A glutamate on a helix of ComGG, a competence protein from Lactococcus, lies at the centre of this binding site. The starting nanobody meets its charge with an arginine and surrounds it with aliphatic side chains, while the nanobody's CDR3 loop runs alongside a neighbouring target strand.

Target sequence: MFSMFLQFYLERQIDDARQLRSEKEQLTAELMVSVALKTDLKSQGQIHFDSGDLSYNLLTDSSASSKITDHSSDEKTYQFSIHLKDGANFQIKN

Starting nanobody: QVQLQESGGGLVQAGGSLRLSCAASGRISSNAIMGWFRKAPGKEREFVAAIRLSSGNTYYADSVKGRFAFSRDNAKNTVYLQMNSLKPEDTAVYYCVAIQPLGYTATSIDLKDYWGQGTQVTVSS

This is the structural model for those sequences.
Amino acid sequence: MFSMFLQFYLERQIDDARQLRSEKEQLTAELMVSVALKTDLKSQGQIHFDSGDLSYNLLTDSSASSKITDHSSDEKTYQFSIHLKDGANFQIKN
Amino acid sequence: QVQLQESGGGLVQAGGSLRLSCAASGRISSNAIMGWFRKAPGKEREFVAAIRLSSGNTYYADSVKGRFAFSRDNAKNTVYLQMNSLKPEDTAVYYCVAIQPLGYTATSIDLKDYWGQGTQVTVSS
Repeated sequence: MFSMFLQFYLERQIDDARQLRSEKEQLTAELMVSVALKTDLKSQGQIHFDSGDLSYNLLTDSSASSKITDHSSDEKTYQFSIHLKDGANFQIKN
Repeated sequence: QVQLQESGGGLVQAGGSLRLSCAASGRISSNAIMGWFRKAPGKEREFVAAIRLSSGNTYYADSVKGRFAFSRDNAKNTVYLQMNSLKPEDTAVYYCVAIQPLGYTATSIDLKDYWGQGTQVTVSS
């Protein structure tokens, strides 16, 4: 009984450490996208950060066709591909 | 809909300190990131600091590490940036940002971000 509680505690500590690293990587990627969106983006391009590289492509307005009540006919959506220097990769749509 | 209001900017001499506040109205996801960016004339927006609300983990740009400290009130929806040892290079409009994940797939993340109107920080030499 006591060893089951210890095993559960240890597994949670390992999962917490993995989650913390994954959270830092994900947060970094999300911040890079937010910075990119505040620049004058072309239809495609690349932006270099200290943390890694971001590339982007303008998606056609296919996201508008997936919405039932979309009243914004010229809304742009980008696909971002992020490669962090620690090797993590993310795909982010915004 | 989320609205962000920055406060606490002003004029300070080099070496001085300021504390910025960002209050959010509306619903903020527990997985949101709240952070600070700054824009100086003739420069691109620069990341300054951020916090993941779920974990409380903070992240800083290299240019501000050791000088700036992120915190939040125990009351939800308000974050702070303590800025110490200020330099003229820190002069900028500081923007609060909230970044909310709207959804996750196996291969991608959908995001929405919200920005405040900005607060001016001026550091005189």

All structures and binding effects here come from computation, not experiment. Residues are numbered sequentially along each chain, not by an antibody scheme. Every mutation is made in the binder, on the running best, which at first is the starting design.

## Mutant 1: two aliphatic residues

What does p.Ile109Gln/p.Leu111Ala in CDR3 do?

Computed binding goes down sharply. Binder Ile109 rests against target Gln26 and Ile92, and binder Leu111 against target Glu30, Ile92 and Asn94. Both also form backbone hydrogen bonds to the target strand. The mutant cannot be placed reliably on the target. Stripping hydrophobic bulk from this segment may loosen the strand pairing, but the mutations' separate effects are unknown.

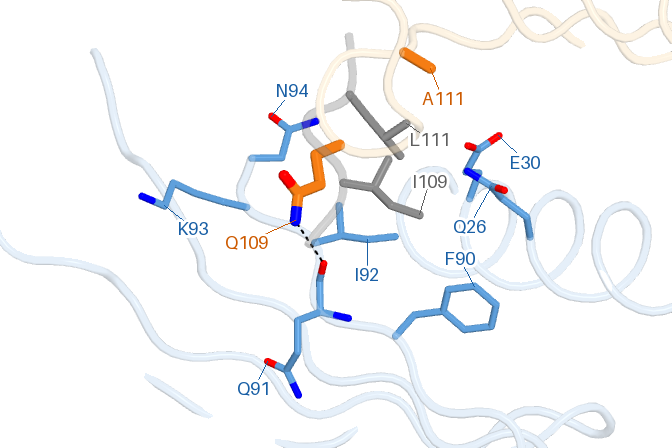
p.Ile109Gln/p.Leu111Ala near target Gln26, Glu30 and Ile92, with old side chains gray, new ones orange and target residues blue. Dashes in these pictures mark polar contacts in a single prediction; the text counts only contacts that most of the models share.

## Mutant 2: late in CDR3

How does p.Asp113Ala fare?

It is a poorer predicted binder. Binder Asp113 hydrogen-bonds to Ser34 on the target helix, which alanine's methyl group cannot do. The mutant's binding mode is uncertain, but losing that bond is a plausible cause.

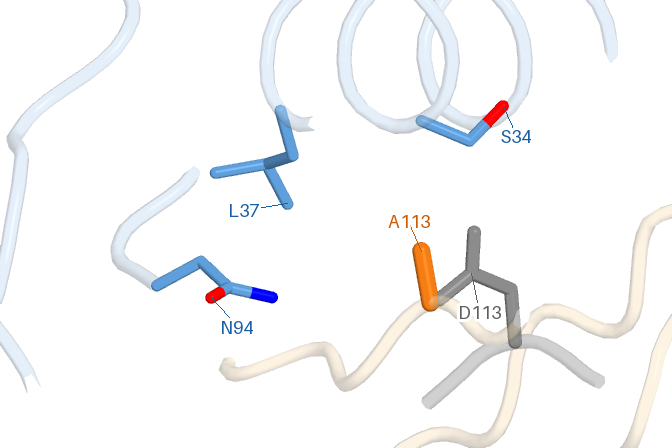
p.Asp113Ala beside target Ser34, Leu37 and Asn94.

## Mutant 3: added polarity

What follows from p.Val97Thr/p.Thr107Asp in CDR3?

The result is a predicted loss. Binder Val97 has no consistent contact with the target, and binder Thr107 only grazes target Gln91. No dependable complex emerges for the mutant, and the old contacts do not explain why.

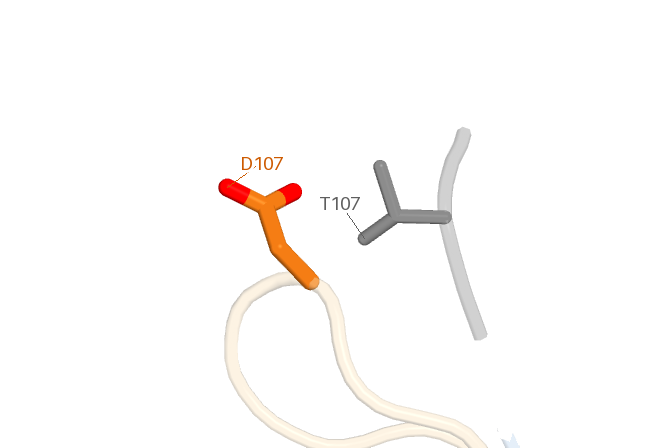
p.Thr107Asp overlaid on the earlier pose, with no target residue near enough to draw.

## Mutant 4: a longer acid

Does p.Asp110Glu in CDR3 change anything?

It is predicted to be harmless, with no clear gain, so Asp110 stays. Either side chain lies against target Lys93. Glutamate keeps the negative charge beside that lysine, which may be why the extra methylene is tolerated.

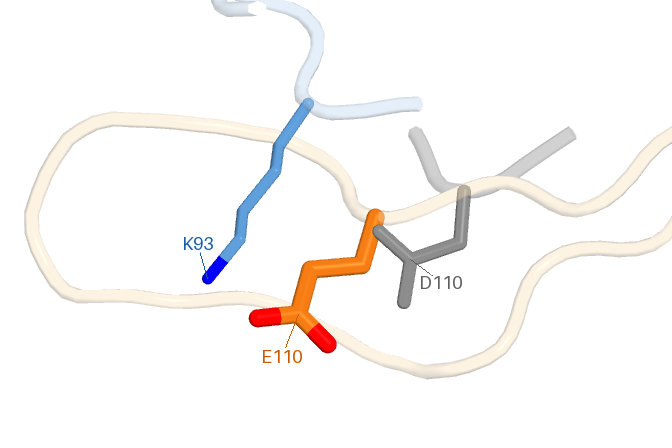
p.Asp110Glu next to target Lys93.

## Mutant 5: neighbours by the strand

What happens to CDR3's predicted hold with p.Ser108Tyr/p.Ile109Thr?

Computed binding falls a long way. Binder Ser108 only brushes target Gln91, whereas binder Ile109 fits against target Gln26 and Ile92. Threonine keeps isoleucine's branching but is shorter and polar, and tyrosine adds a large ring next door. Either could disturb the fit, and there is no trustworthy mutant structure to decide between them.

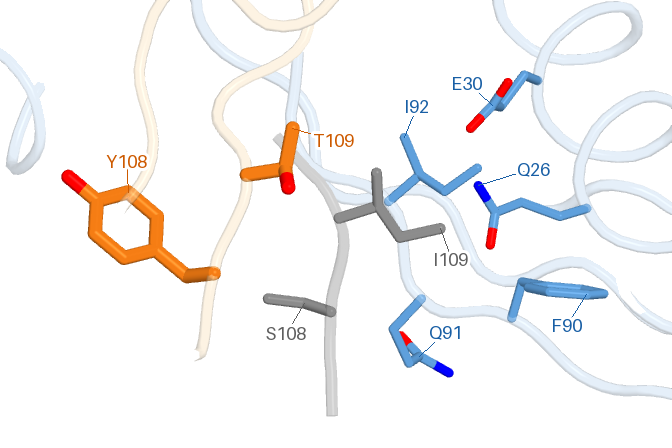
p.Ser108Tyr/p.Ile109Thr overlaid on the earlier pose, near target Gln26, Gln91 and Ile92.

## Mutant 6: shorter side chains

How does the binder respond to p.Ile33Val/p.Arg52Ser, in CDR1 and CDR2?

The pair is predicted to be very harmful. Binder Ile33 covers target Leu27 and Glu30, while binder Arg52 leans on target Glu23 and forms a salt bridge with Glu30. The mutant finds no convincing placement. Serine has neither the reach nor the charge for that bridge, a likely cost, though trimming Ile33 may contribute.

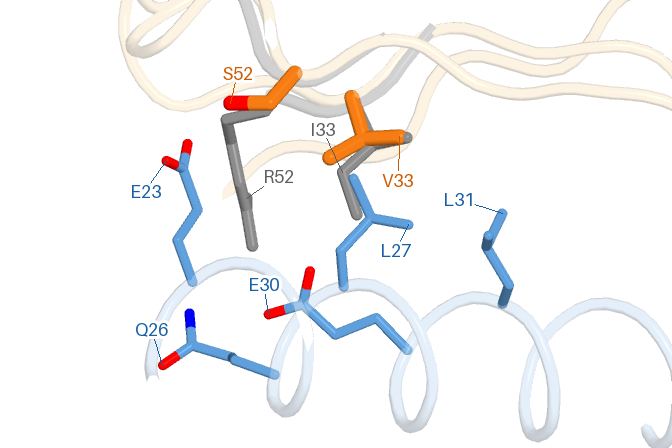
p.Ile33Val/p.Arg52Ser superposed on the earlier pose, with target Glu23, Leu27 and Glu30.

## Mutant 7: proline in CDR3

What is the effect of p.Tyr104Phe/p.Ile109Pro?

It brings a large predicted loss, and the pose becomes uncertain. Binder Tyr104, in marginal contact with target Gln26, loses only a hydroxyl. Binder Ile109, however, pairs its backbone with target Gln91 and Lys93. Proline lacks an amide hydrogen and restricts the backbone, making it the likelier culprit, although it is not tested alone.

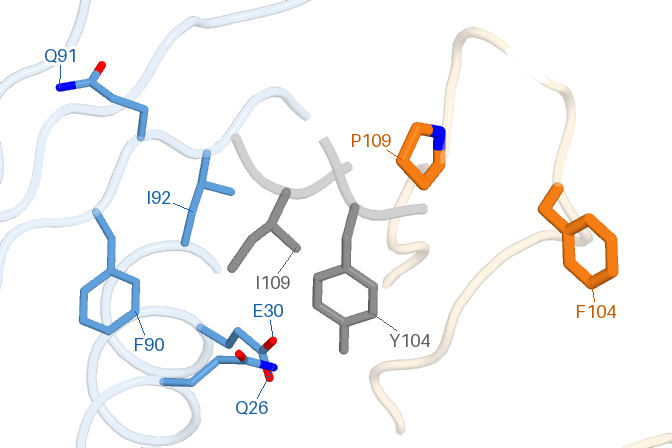
p.Tyr104Phe/p.Ile109Pro overlaid on the earlier pose, by target Gln26, Gln91 and Ile92.

## Mutant 8: neutral polar residues

Where does p.Val97Ser/p.Thr107Asn in CDR3 leave the design?

It is a far poorer predicted binder, with no well-defined complex. As in mutant 3, the only contact at stake is the faint one between binder Thr107 and target Gln91, too little to explain the result. These positions might help shape the loop.

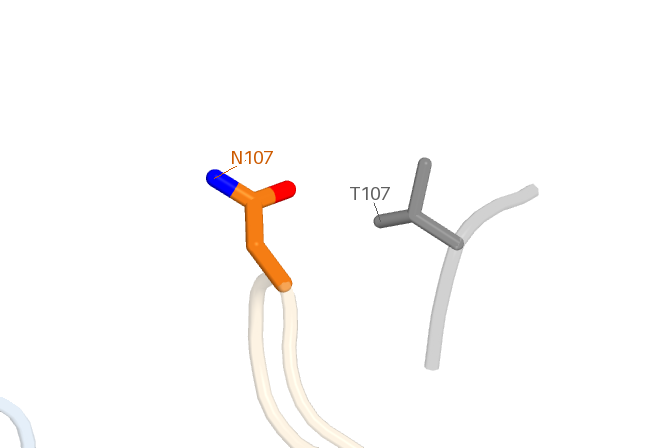
p.Thr107Asn superposed on the earlier pose, with no target residue in drawing range.

## Mutant 9: a charge in CDR1

What comes of p.Ile33Glu/p.Leu111Ala?

Computed binding goes down. In the old pose, binder Glu33 would sit beside the target's hydrophobic Leu27 and like-charged Glu30, probably an unfavourable setting. Binder Ala111 also gives up the side chain that reached target Ile92 and its neighbours. The mutant's own pose is unresolved, so the blame cannot be divided.

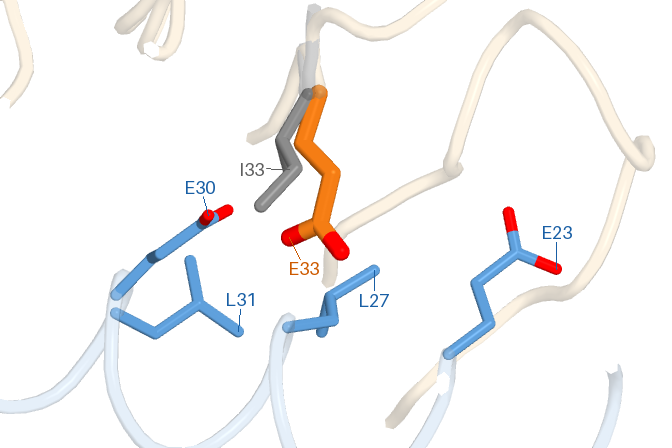
p.Ile33Glu overlaid on the earlier pose, among target Leu27, Glu30 and Leu31.

## Mutant 10: less bulk in CDR3

How does p.Tyr104Val/p.Leu111Ala compare?

It gives a large predicted gain and becomes the running best, carrying both mutations forward. Binder Val104 loses tyrosine's glancing contact with target Gln26. Binder Ala111 keeps the backbone hydrogen bond to target Lys93 but gives up leucine's packing against Glu30, Ile92 and Asn94.

Lost contacts do not explain a gain, though smaller side chains may let the loop settle better. Ala111 also appears in mutants 1 and 9, both predicted losses, so the credit belongs to this combination and cannot be assigned to either half.

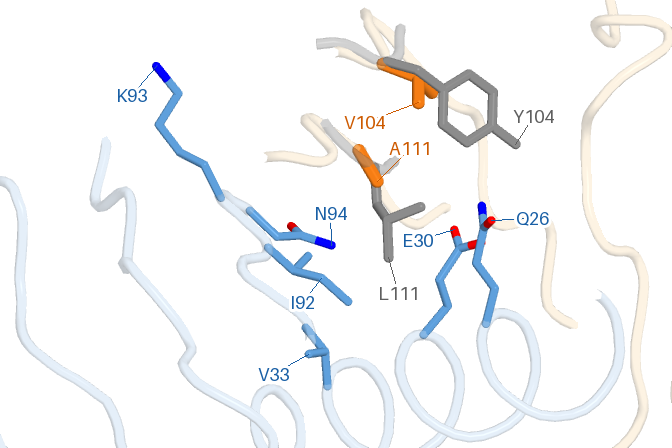
p.Tyr104Val/p.Leu111Ala with target Gln26, Glu30, Ile92, Lys93 and Asn94.

## Mutant 11: two isoleucines

What does p.Ile33Val/p.Ile109Thr, in CDR1 and CDR3, do to the running best?

It makes a much poorer predicted binder. Binder Val33 still touches target Leu27 but no longer Glu30. Binder Thr109 retains the backbone bonds to target Gln91 and Lys93 but loses its packing against Gln26 and Ile92. Elsewhere, binder Tyr59 loses its hold on target Glu23. Strand pairing alone seems insufficient without close side-chain packing.

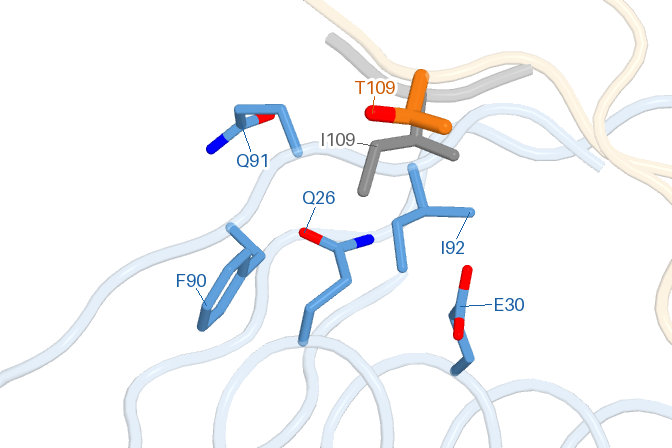
p.Ile109Thr near target Gln26, Gln91 and Ile92.

## Mutant 12: polar residues of CDR2

What should be expected from p.Arg52Tyr/p.Asn57Ile?

Computed binding drops steeply, and no reliable pose remains. Binder Arg52 bridges to target Glu30, binder Asn57 hydrogen-bonds to target Glu23, and both lie against Glu23. Tyrosine is uncharged and isoleucine's side chain cannot hydrogen-bond, so the pair probably suits this acidic stretch of helix poorly.

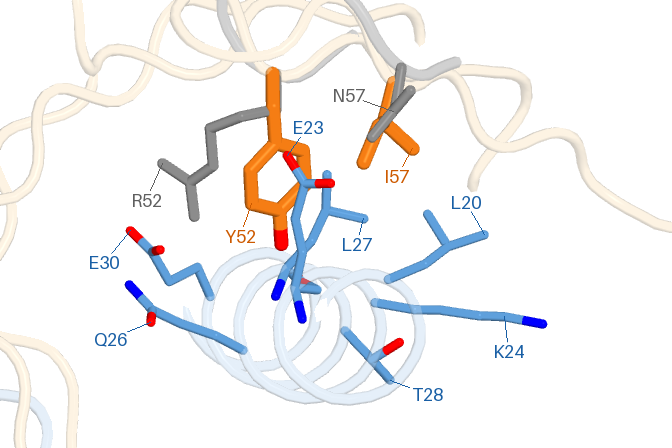
p.Arg52Tyr/p.Asn57Ile overlaid on the earlier pose, facing target Leu20, Glu23, Leu27 and Glu30.

## Mutant 13: larger side chains

How does p.Tyr59Trp/p.Ala111Leu, in CDR2 and CDR3, turn out?

The predicted loss is large, and the binder docks differently. Binder Tyr59 hydrogen-bonds to target Glu23 and lies across Glu23, Lys24 and Leu27, whereas tryptophan keeps only the packing against Glu23. The restored binder Leu111 now meets target Lys24 and Leu27 instead of pairing with Lys93. With the interface rearranged, neither mutation can be blamed alone.

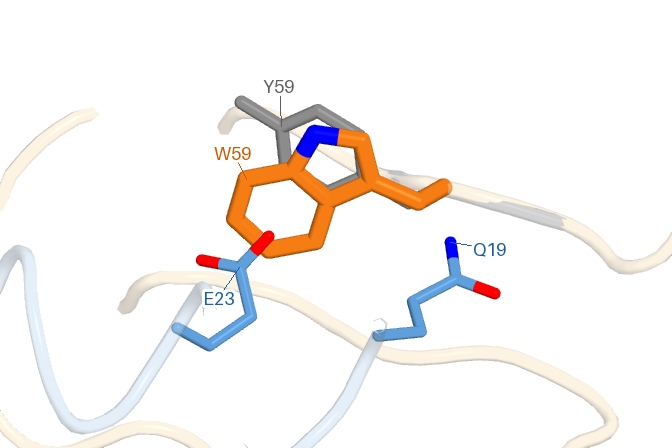
p.Tyr59Trp near target Gln19 and Glu23, with the old binder superposed on the new pose.

## Mutant 14: proline in CDR2

What about p.Tyr59Pro on its own?

It is predicted to be severely harmful, leaving the binder's placement in doubt. Proline offers neither the hydroxyl for target Glu23 nor the aromatic ring to span target Lys24 and Leu27, and it may distort the binder's backbone. Together with mutant 13, this suggests that tyrosine's particular shape and polarity suit the position.

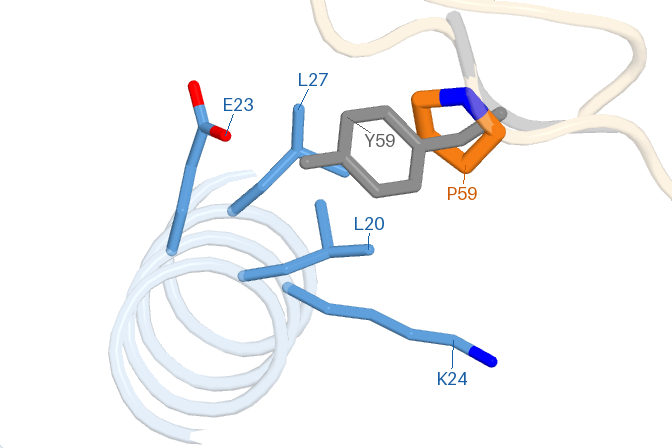
p.Tyr59Pro overlaid on the earlier pose, beside target Glu23, Lys24 and Leu27.

## Mutant 15: an amide in CDR3

What results from p.Ser108Gln?

It is predicted to be helpful and is carried into the running best. Where serine only skims target Gln91, binder Gln108 rests against it and hydrogen-bonds to target Gln79. Glutamine's greater length probably brings its amide to a partner beyond serine's reach. As the only mutation, it earns the credit.

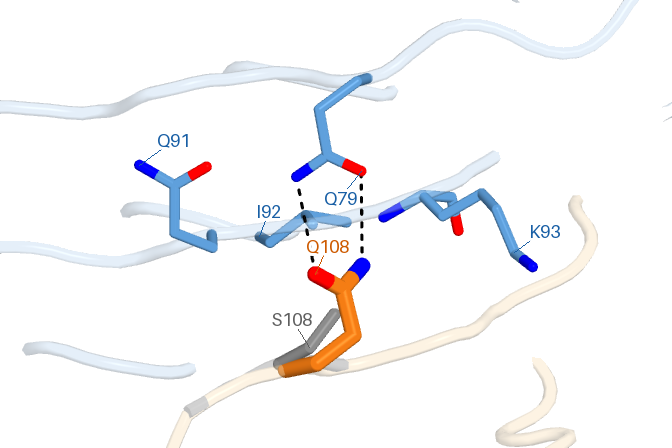
p.Ser108Gln with target Gln79, Gln91, Ile92 and Lys93.

## Mutant 16: histidine in CDR2

How does p.Ala50His perform?

Computed binding goes far down. The methyl group of binder Ala50 sits directly against target Leu27. The mutant yields no credible complex, plausibly because a larger, polar ring does not fit this close hydrophobic contact.

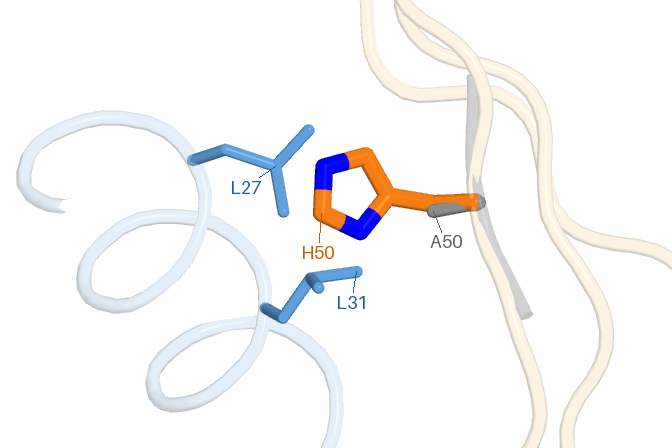
p.Ala50His superposed on the earlier pose, next to target Leu27 and Leu31.

## The best design and its lessons

The best design overall is mutant 15, which carries p.Tyr104Val/p.Ser108Gln/p.Leu111Ala. It is a far better predicted binder than the start, and its interface is modelled with confidence.

Final sequence: QVQLQESGGGLVQAGGSLRLSCAASGRISSNAIMGWFRKAPGKEREFVAAIRLSSGNTYYADSVKGRFAFSRDNAKNTVYLQMNSLKPEDTAVYYCVAIQPLGVTATQIDAKDYWGQGTQVTVSS

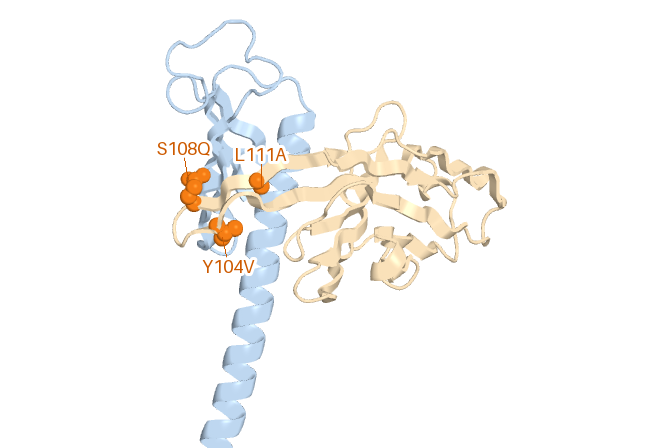
The whole final complex, with the target pale blue, the binder pale orange and the side chains changed from the start as orange spheres.

The predictions favor a binder that engages both helix and strand. For the target's acidic Glu23 and Glu30, they favor binder Arg52 with hydrogen-bonding Ser55, Asn57 and Tyr59. Target Leu27 is met by hydrophobic binder Ile33 and small Ala50. Binder Phe37, Phe47, Ile99 and Trp115 cover the helix farther along, though they, like Ser55, are never varied. Binder Asp113 supplies hydrogen bonds to target Ser34 and, in the final model, Asn94.

Along the strand, the favored binder has a long polar residue at 108, isoleucine at 109, an acid at 110 facing target Lys93, and intact backbone pairing at 109 and 111. Val104 and Ala111 are favored as a pair.

The predictions argue against histidine at binder position 50, proline at 59 and alanine at 113. With less certainty, because the mutations come in pairs, they also discourage replacing Arg52 or Asn57, putting tryptophan at 59 or proline at 109, shortening Ile33 or Ile109 or making them polar, and changing Val97 and Thr107 together.